Our target is a protein containing a CGNR zinc finger domain. The site we are looking at is built from helices, loops and a little strand, and it mixes charged side chains with tryptophans.

Here is the target sequence: METLWSDFINSEWHDWKGGGRSEDRLEKPSWQSGFLNDWRLRAPVPAADDDIAAMREFREKLHALAVDLAGGGEMGEGAWHLLNQYMKPGTVYREFAADREGSVKLQYRPAMAEWRQVLAEVAASFGQTVSQGEAGRIRVCDNPDCRWIFYDDTRNRTKKYCDDKMCGNLMKVRRFRARKKAEQNSDGDAEA

And here is our starting binder, a 124-residue nanobody: EVQLLESGGGEVQPGGSLRLSCAASGFTFSSRSMSWYRQAPGKQREWVSTIYRFGVTDYAESVKGRFTISRDNAKNTLYLQMSSLRAEDTAVYYCATLSPRGYSPGKPEEYDYWGQGTLVTVKP

A model of the two together, with the target as the first chain:
Amino acid sequence: METLWSDFINSEWHDWKGGGRSEDRLEKPSWQSGFLNDWRLRAPVPAADDDIAAMREFREKLHALAVDLAGGGEMGEGAWHLLNQYMKPGTVYREFAADREGSVKLQYRPAMAEWRQVLAEVAASFGQTVSQGEAGRIRVCDNPDCRWIFYDDTRNRTKKYCDDKMCGNLMKVRRFRARKKAEQNSDGDAEA
Amino acid sequence: EVQLLESGGGEVQPGGSLRLSCAASGFTFSSRSMSWYRQAPGKQREWVSTIYRFGVTDYAESVKGRFTISRDNAKNTLYLQMSSLRAEDTAVYYCATLSPRGYSPGKPEEYDYWGQGTLVTVKP
Repeated sequence: METLWSDFINSEWHDWKGGGRSEDRLEKPSWQSGFLNDWRLRAPVPAADDDIAAMREFREKLHALAVDLAGGGEMGEGAWHLLNQYMKPGTVYREFAADREGSVKLQYRPAMAEWRQVLAEVAASFGQTVSQGEAGRIRVCDNPDCRWIFYDDTRNRTKKYCDDKMCGNLMKVRRFRARKKAEQNSDGDAEA
Repeated sequence: EVQLLESGGGEVQPGGSLRLSCAASGFTFSSRSMSWYRQAPGKQREWVSTIYRFGVTDYAESVKGRFTISRDNAKNTLYLQMSSLRAEDTAVYYCATLSPRGYSPGKPEEYDYWGQGTLVTVKP
């Protein structure tokens, strides 16, 4: 399952097909707009330099935390303080609103259309994942070229790749090709 | 096997309307951002519209206000309602899935699956 916090962390893209290319998408107005649209968030595009710096700082810290948890680490007091630091500037307002079925429910809405509000929503999304005992579902993609952090939503927590039909299939093909190449070299035939 | 099958193309007078459909199979439709592209004879493919996973939409300036993209996740179907059609809208229309890693809908190389297209002809 895609999550707000994993999409934010993965704004540093690596070419999952190999070749060594990478891209820091965070500073690009096209990424900023797509990310906001995808999650129904609002903030100025292009982001100001100070906002970009804050986003990079948080991404670095959150990425390090996510990798540590994926490797079996646990949430410490410092990790909870980090999340609270980023959530505090992000005010919410309360409203009663009808849900899809017509039932009126108390809901909490982001108060500002600013990047500091967006970072608070990212921090809250991560905090919800880990506070609900779901930290064990945080994974790093087993494709070494990809490096994406993802949330394993499988029942048995068995997902190795961020997308089985992308990185999973690629790694299957790579193993097949490596096996076939070894077989071609085994007879000593010098290819012209 | 991923399949994207467009339908609803045809011939129409200027000012007319058409509704395109794209039936999707072989992937989790609700988890993907979807787009319409078009290609007029002798031209490169042109981005038309995108609908993101959670329903936010975006449009090329040339079609804004005239075209409406939508999706029905229960039916695995993408739609494009076209109105106020003009001669310059004549093209083969393609639906496409943005790669899970892609987020630049205006770049065709960021799409991993494409339909075969449906022809829309707006008479002069």

Numbering runs sequentially along each chain, without an antibody scheme. Every structure and binding change comes from a model's prediction of the interface, and none is measured.

Design 1 makes R53Q in the binder's CDR2 loop and R101E in CDR3. The start has no reliable pose, so we cannot say what its residues touch. The predicted effect is negative. Two positive charges are gone, but this pose is also uncertain, so contacts offer no explanation.

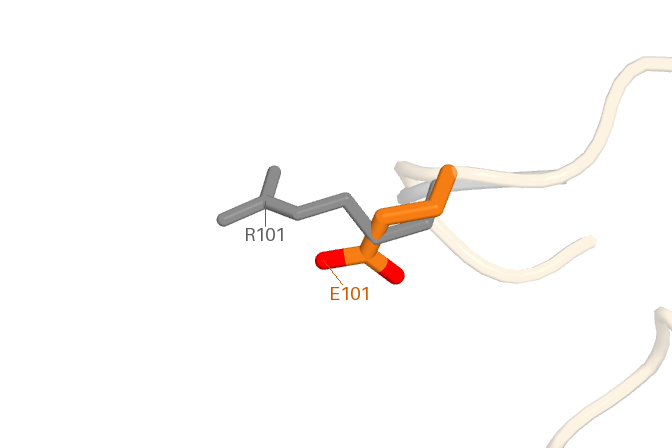
R101E, with the old binder overlaid on the new pose and no target residue in range; close-ups show old side chains gray, new ones orange and target residues blue. Dashes in these pictures mark polar contacts in a single prediction; only those that persist from model to model count as bonds in the text.

Design 2 returns to the start with Y52H in CDR2 and R101W. It underperforms in silico. Together, a smaller ring at 52 and a large one at 101 leave the binder's placement unresolved.

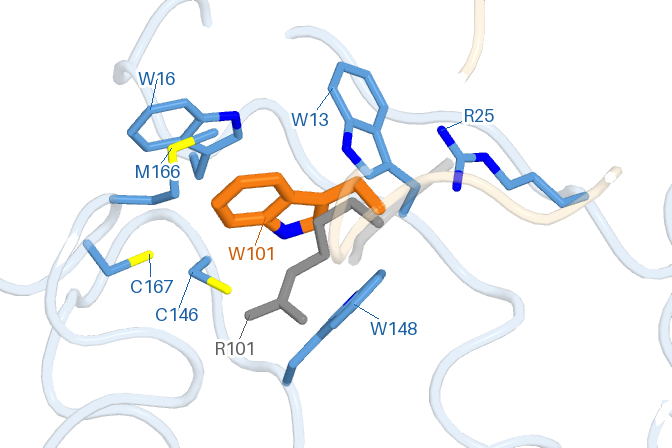
R101W among target residues including W13, W16, W148 and M166.

Design 3 adds a hydroxyl in CDR2 with F54Y and removes a ring in CDR3 with Y103A. Against the start, the predicted effect is negative, with no dependable contacts to tell us why.

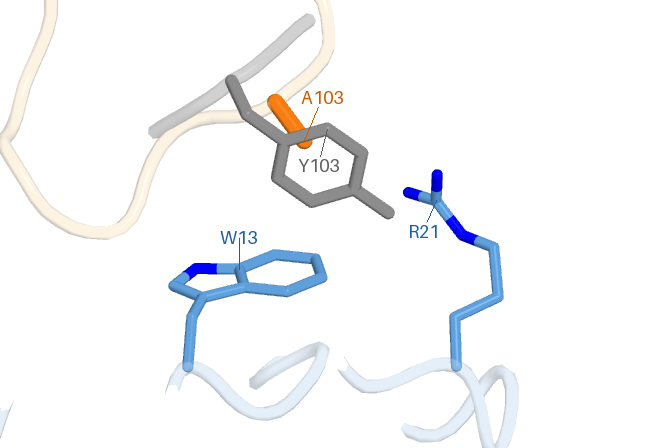
Y103A near target W13 and R21, with the old binder overlaid on the new pose.

Design 4 edits two CDR2 neighbours, G55D and V56P. In silico, it underperforms the start. Both edits restrict the backbone, which might matter, though the pose is too uncertain to say.

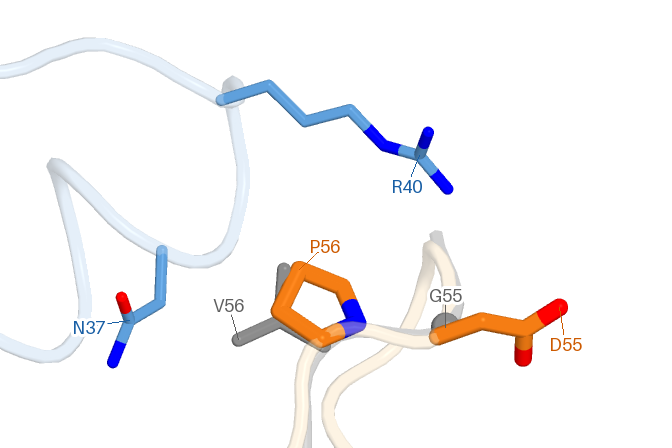
G55D and V56P beside target N37 and R40.

Design 5 pairs G26N in CDR1 with Y52T, which trades a ring for a short polar side chain. The predicted effect is negative, again without a trustworthy pose, and the start remains the running best.

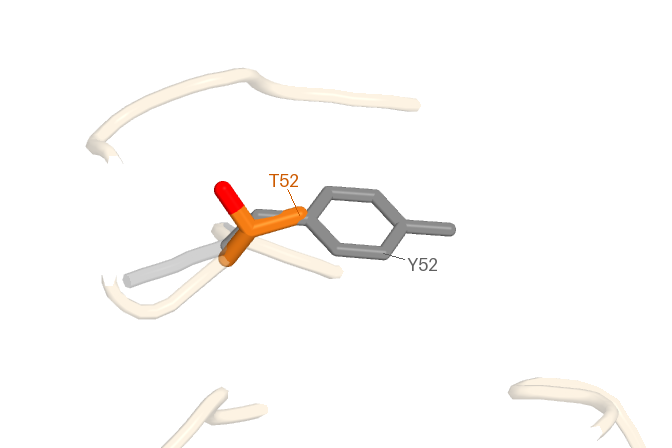
Y52T, with the old binder overlaid on the new pose and no target residue in range.

Design 6 turns two phenylalanines into leucines, F27L in CDR1 and F54L in CDR2. It outperforms the start by a wide margin in silico, and we carry both edits forward. Now we have a pose to read. Binder L54 rests against target W39 and R40, with a backbone hydrogen bond to R40, while L27 makes no consistent target contact. A compact, branched side chain may fit at 54 better than a ring. But L27 could help by reshaping CDR1, so we cannot credit either edit alone.

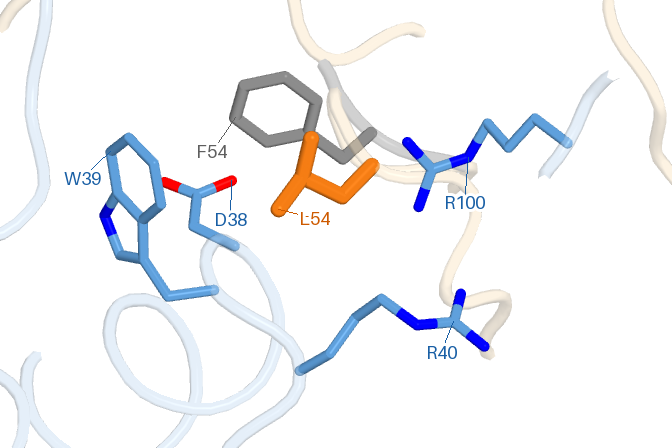
F54L with target D38, W39, R40 and R100.

Design 7 makes S33D in CDR1 and R101H. Binder S33 hydrogen-bonds to target D38, while R101 lies against target W16, W148 and M166, with a backbone hydrogen bond to R25. The predicted effect is positive, and both edits join the running best. H101 keeps those contacts and adds a hydrogen bond to target W13, and binder P100 now meets M166. A small polar ring plausibly suits this tryptophan-rich patch. Notice, though, that D33 puts a negative charge near target D38, so the pair may gain despite that edit.

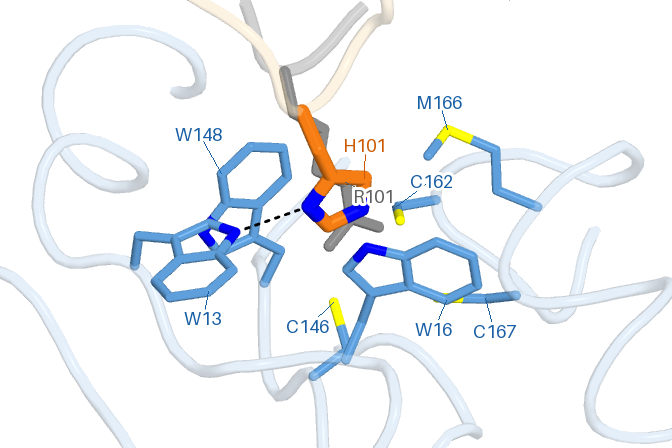
R101H among target residues including W13, W16, W148 and M166.

Design 8 combines S31N in CDR1 with Y103G. Binder S31 only grazes target E2, whereas Y103 hydrogen-bonds to target E23 and leans on R25, S30 and W31. The predicted effect is strongly negative. The pose becomes uncertain, and I suspect the missing ring, since glycine has no side chain to supply those contacts.

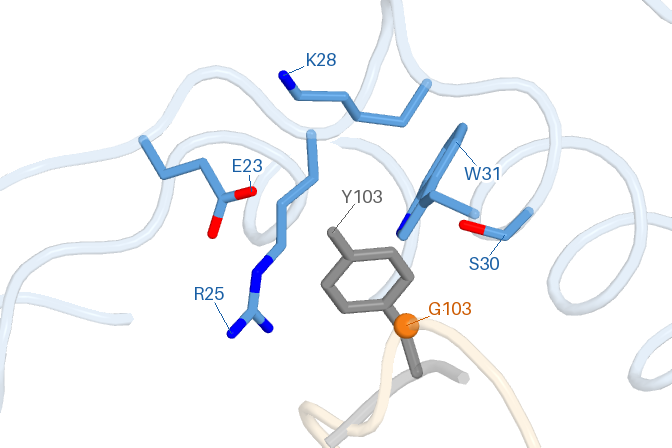
Y103G overlaid on the earlier pose, with target E23, R25, K28, S30 and W31.

Design 9 makes R53E and H101R. Binder R53 forms salt bridges with target E2, D7 and D38, and H101 sits in the tryptophan patch. This design greatly underperforms in silico and has no reliable placement. Arginine at 101 was compatible with a pose in design 6, so the likelier cause is a glutamate facing the target's acids.

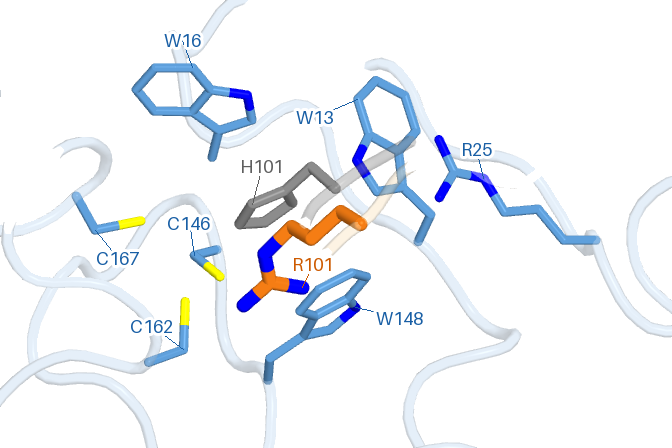
H101R overlaid on the earlier pose, near target W13, W16, R25 and W148.

Design 10 brings S99W and P100L into CDR3, where S99 brushes target M166 and P100 packs against it. We see a large negative predicted effect and no settled pose. Added bulk, or the loss of proline's rigidity, may disturb the loop that presents H101.

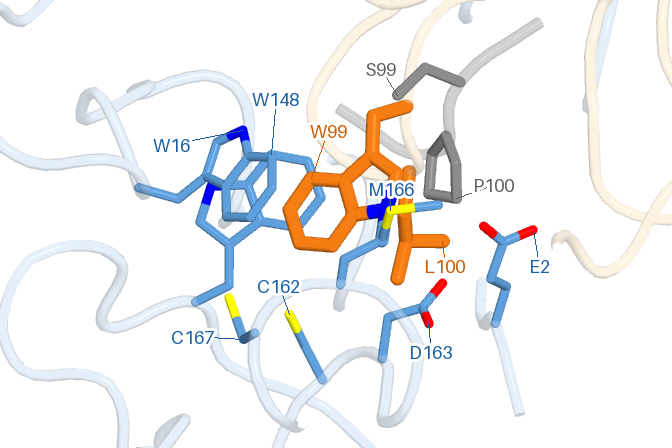
S99W and P100L near target residues including W16, W148 and M166.

Design 11 joins G26Q to L54W. Binder G26 scarcely reaches target K165, while L54 nestles against target D38, W39 and R40. In silico, the pair underperforms heavily. With the pose in doubt, we can only infer that tryptophan is too bulky here, or that CDR1 needs its glycine.

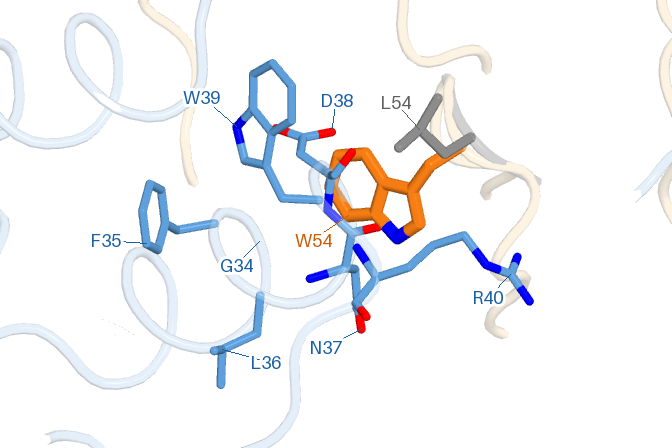
L54W overlaid on the earlier pose, along target G34 through R40.

Design 12 makes R53E and S99M, changing the arginine at the target's acidic cluster and the serine at the edge of target M166. The predicted effect is sharply negative, and the pose is unresolved. Both designs carrying R53E fare alike, which fits charge repulsion, although neither isolates it.

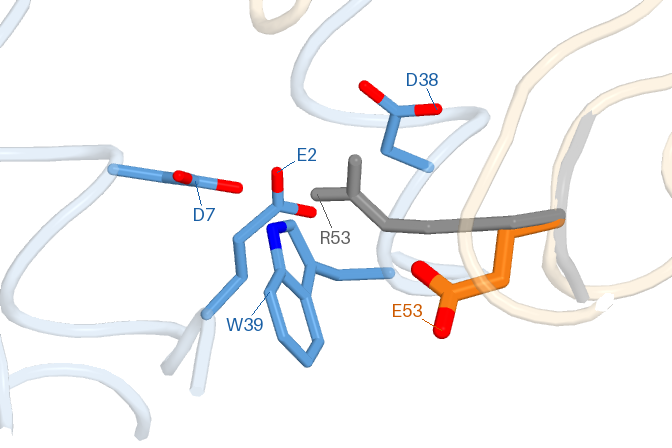
R53E overlaid on the earlier pose, with target E2, D7, D38 and W39.

Design 13 has V56L and S99D. Binder V56 packs against target N37 and R40, and S99 lightly touches M166. It underperforms the running best by a long way in silico. No dependable contacts remain to explain this, but every design that replaces S99 has lost its pose, so perhaps the loop needs a small residue there.

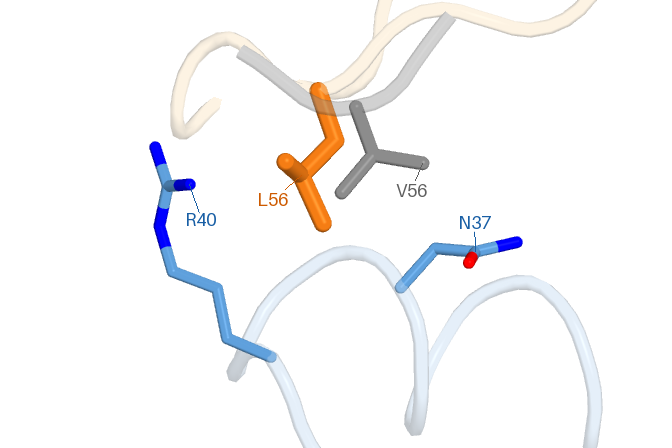
V56L beside target N37 and R40.

Design 14 combines S31N, at the fringe of target E2, with L54Y, where leucine meets target D38, W39 and R40. The predicted effect is negative. Binder N31 gains a hydrogen bond to E2, but R53 loses its salt bridge to that residue and hydrogen-bonds to the backbone of target M1. Y54 touches target W39, R40 and R100, without the D38 contact or the backbone bond to R40. The new contacts may simply displace better ones. Since S31N also appears in design 8, the steeper fall there points toward Y103G.

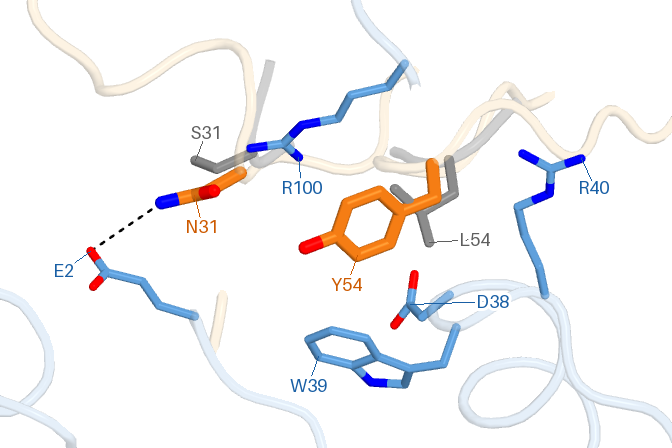
L54Y and S31N with target E2, D38, W39, R40 and R100.

Design 15 makes D33Y and, in CDR3, G102N. Binder D33 sits near the like charge of target D38, and G102 has no lasting contact. The design underperforms markedly in silico. Yet Y33 hydrogen-bonds to D38 and packs against it, and N102 grazes target R25. Look at CDR2, though: R53 shifts its packing from target D38 to E2, and L54 stops packing against R40. Tyrosine may crowd that loop, or CDR3 may need glycine's flexibility.

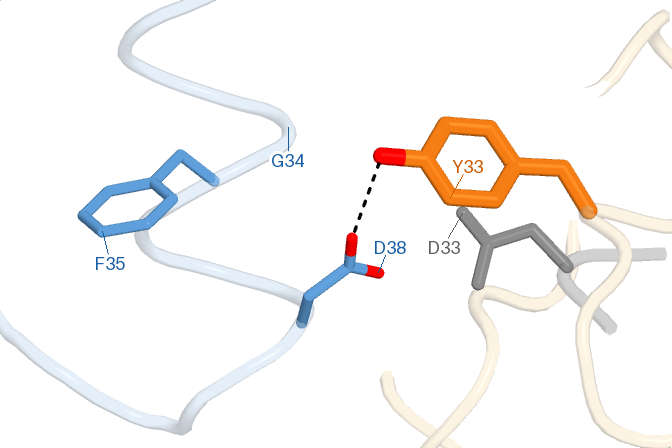
D33Y with target G34, F35 and D38.

Design 16 pairs Y52N with P100Y. Binder Y52 covers target G34, N37 and D38, and P100 rests on M166. Here the predicted effect is large and negative. The binder can no longer be placed confidently, perhaps because one loop loses a broad packing surface while the other gains bulk.

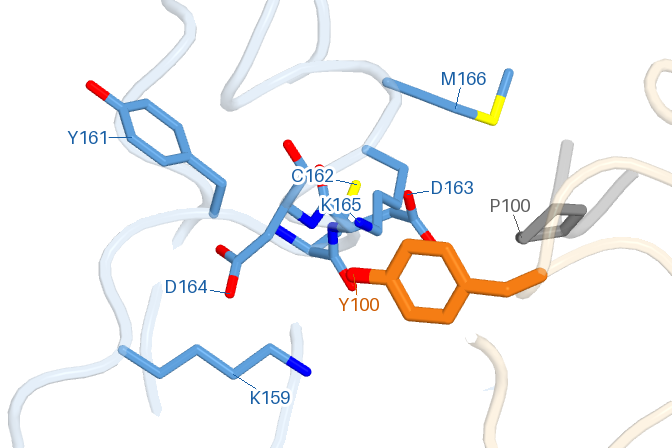
P100Y overlaid on the earlier pose, near target residues including Y161, D163 and M166.

Design 17 makes L54E and G55W. Binder L54 lies along target D38, W39 and R40, and G55 just reaches R40. In silico, it underperforms badly. E54 keeps the backbone bond and the packing against D38 and W39 but no longer packs against R40, while W55 meets target R100. An acid beside D38 may be costly, as may replacing a flexible glycine.

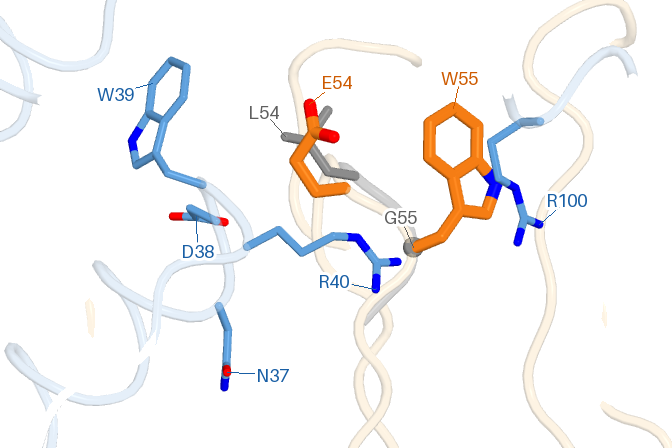
L54E and G55W with target N37, D38, W39, R40 and R100.

Design 18 puts two leucines into CDR3, H101L and S104L. Binder H101 hydrogen-bonds to target W13 within the tryptophan patch, and S104 skims target S30. The predicted effect is strongly negative, with no reliable pose. Leucine's side chain cannot make that hydrogen bond, so hydrophobicity alone may not suffice, though S104L could also contribute.

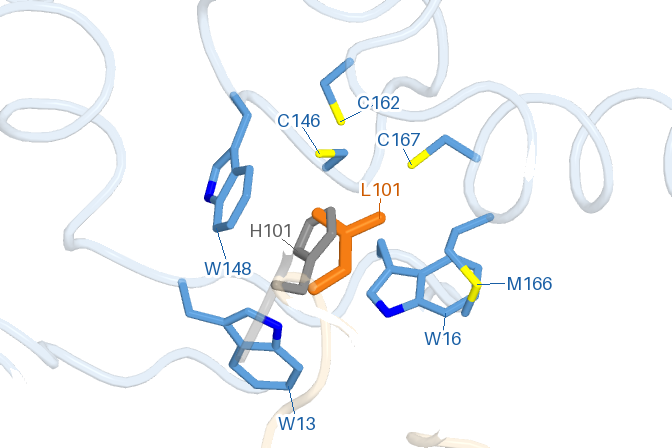
H101L among target residues including W13, W16, W148 and M166.

So the overall best is design 7, carrying F27L, S33D, F54L and R101H. It far outperforms the start in silico, and its predicted interface is moderately confident.

Here is its sequence: EVQLLESGGGEVQPGGSLRLSCAASGLTFSSRDMSWYRQAPGKQREWVSTIYRLGVTDYAESVKGRFTISRDNAKNTLYLQMSSLRAEDTAVYYCATLSPHGYSPGKPEEYDYWGQGTLVTVKP

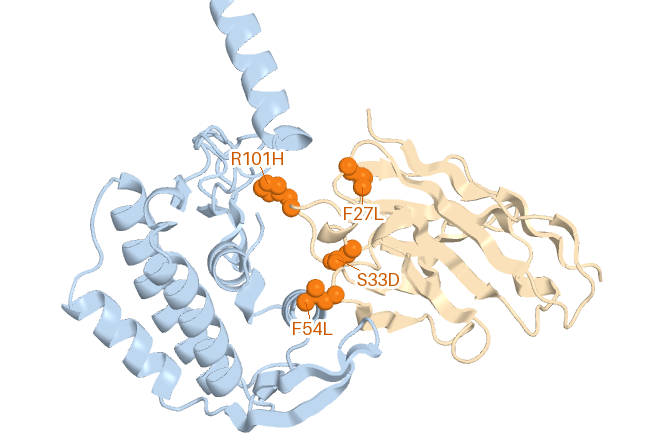
The whole final complex, with the target pale blue, the binder pale orange and side chains that differ from the start as orange spheres.

What does this target want from a binder? In CDR2, the predictions favor a positive R53 facing target E2, D7 and D38, an aromatic Y52 against the helix, and compact hydrophobic L54 and V56 around target R40. In CDR3, they favor P100 against target M166, a small hydrogen-bonding ring at 101 among the tryptophans, and Y103 reaching target E23 and W31.

They disfavor acids at binder positions 53 and 54, large rings at 54, and bigger residues in place of G55, S99 or G102. Because the edits all come in pairs, these preferences are inferences, but they suggest preserving both the side chains that carry the interface and the small residues between them.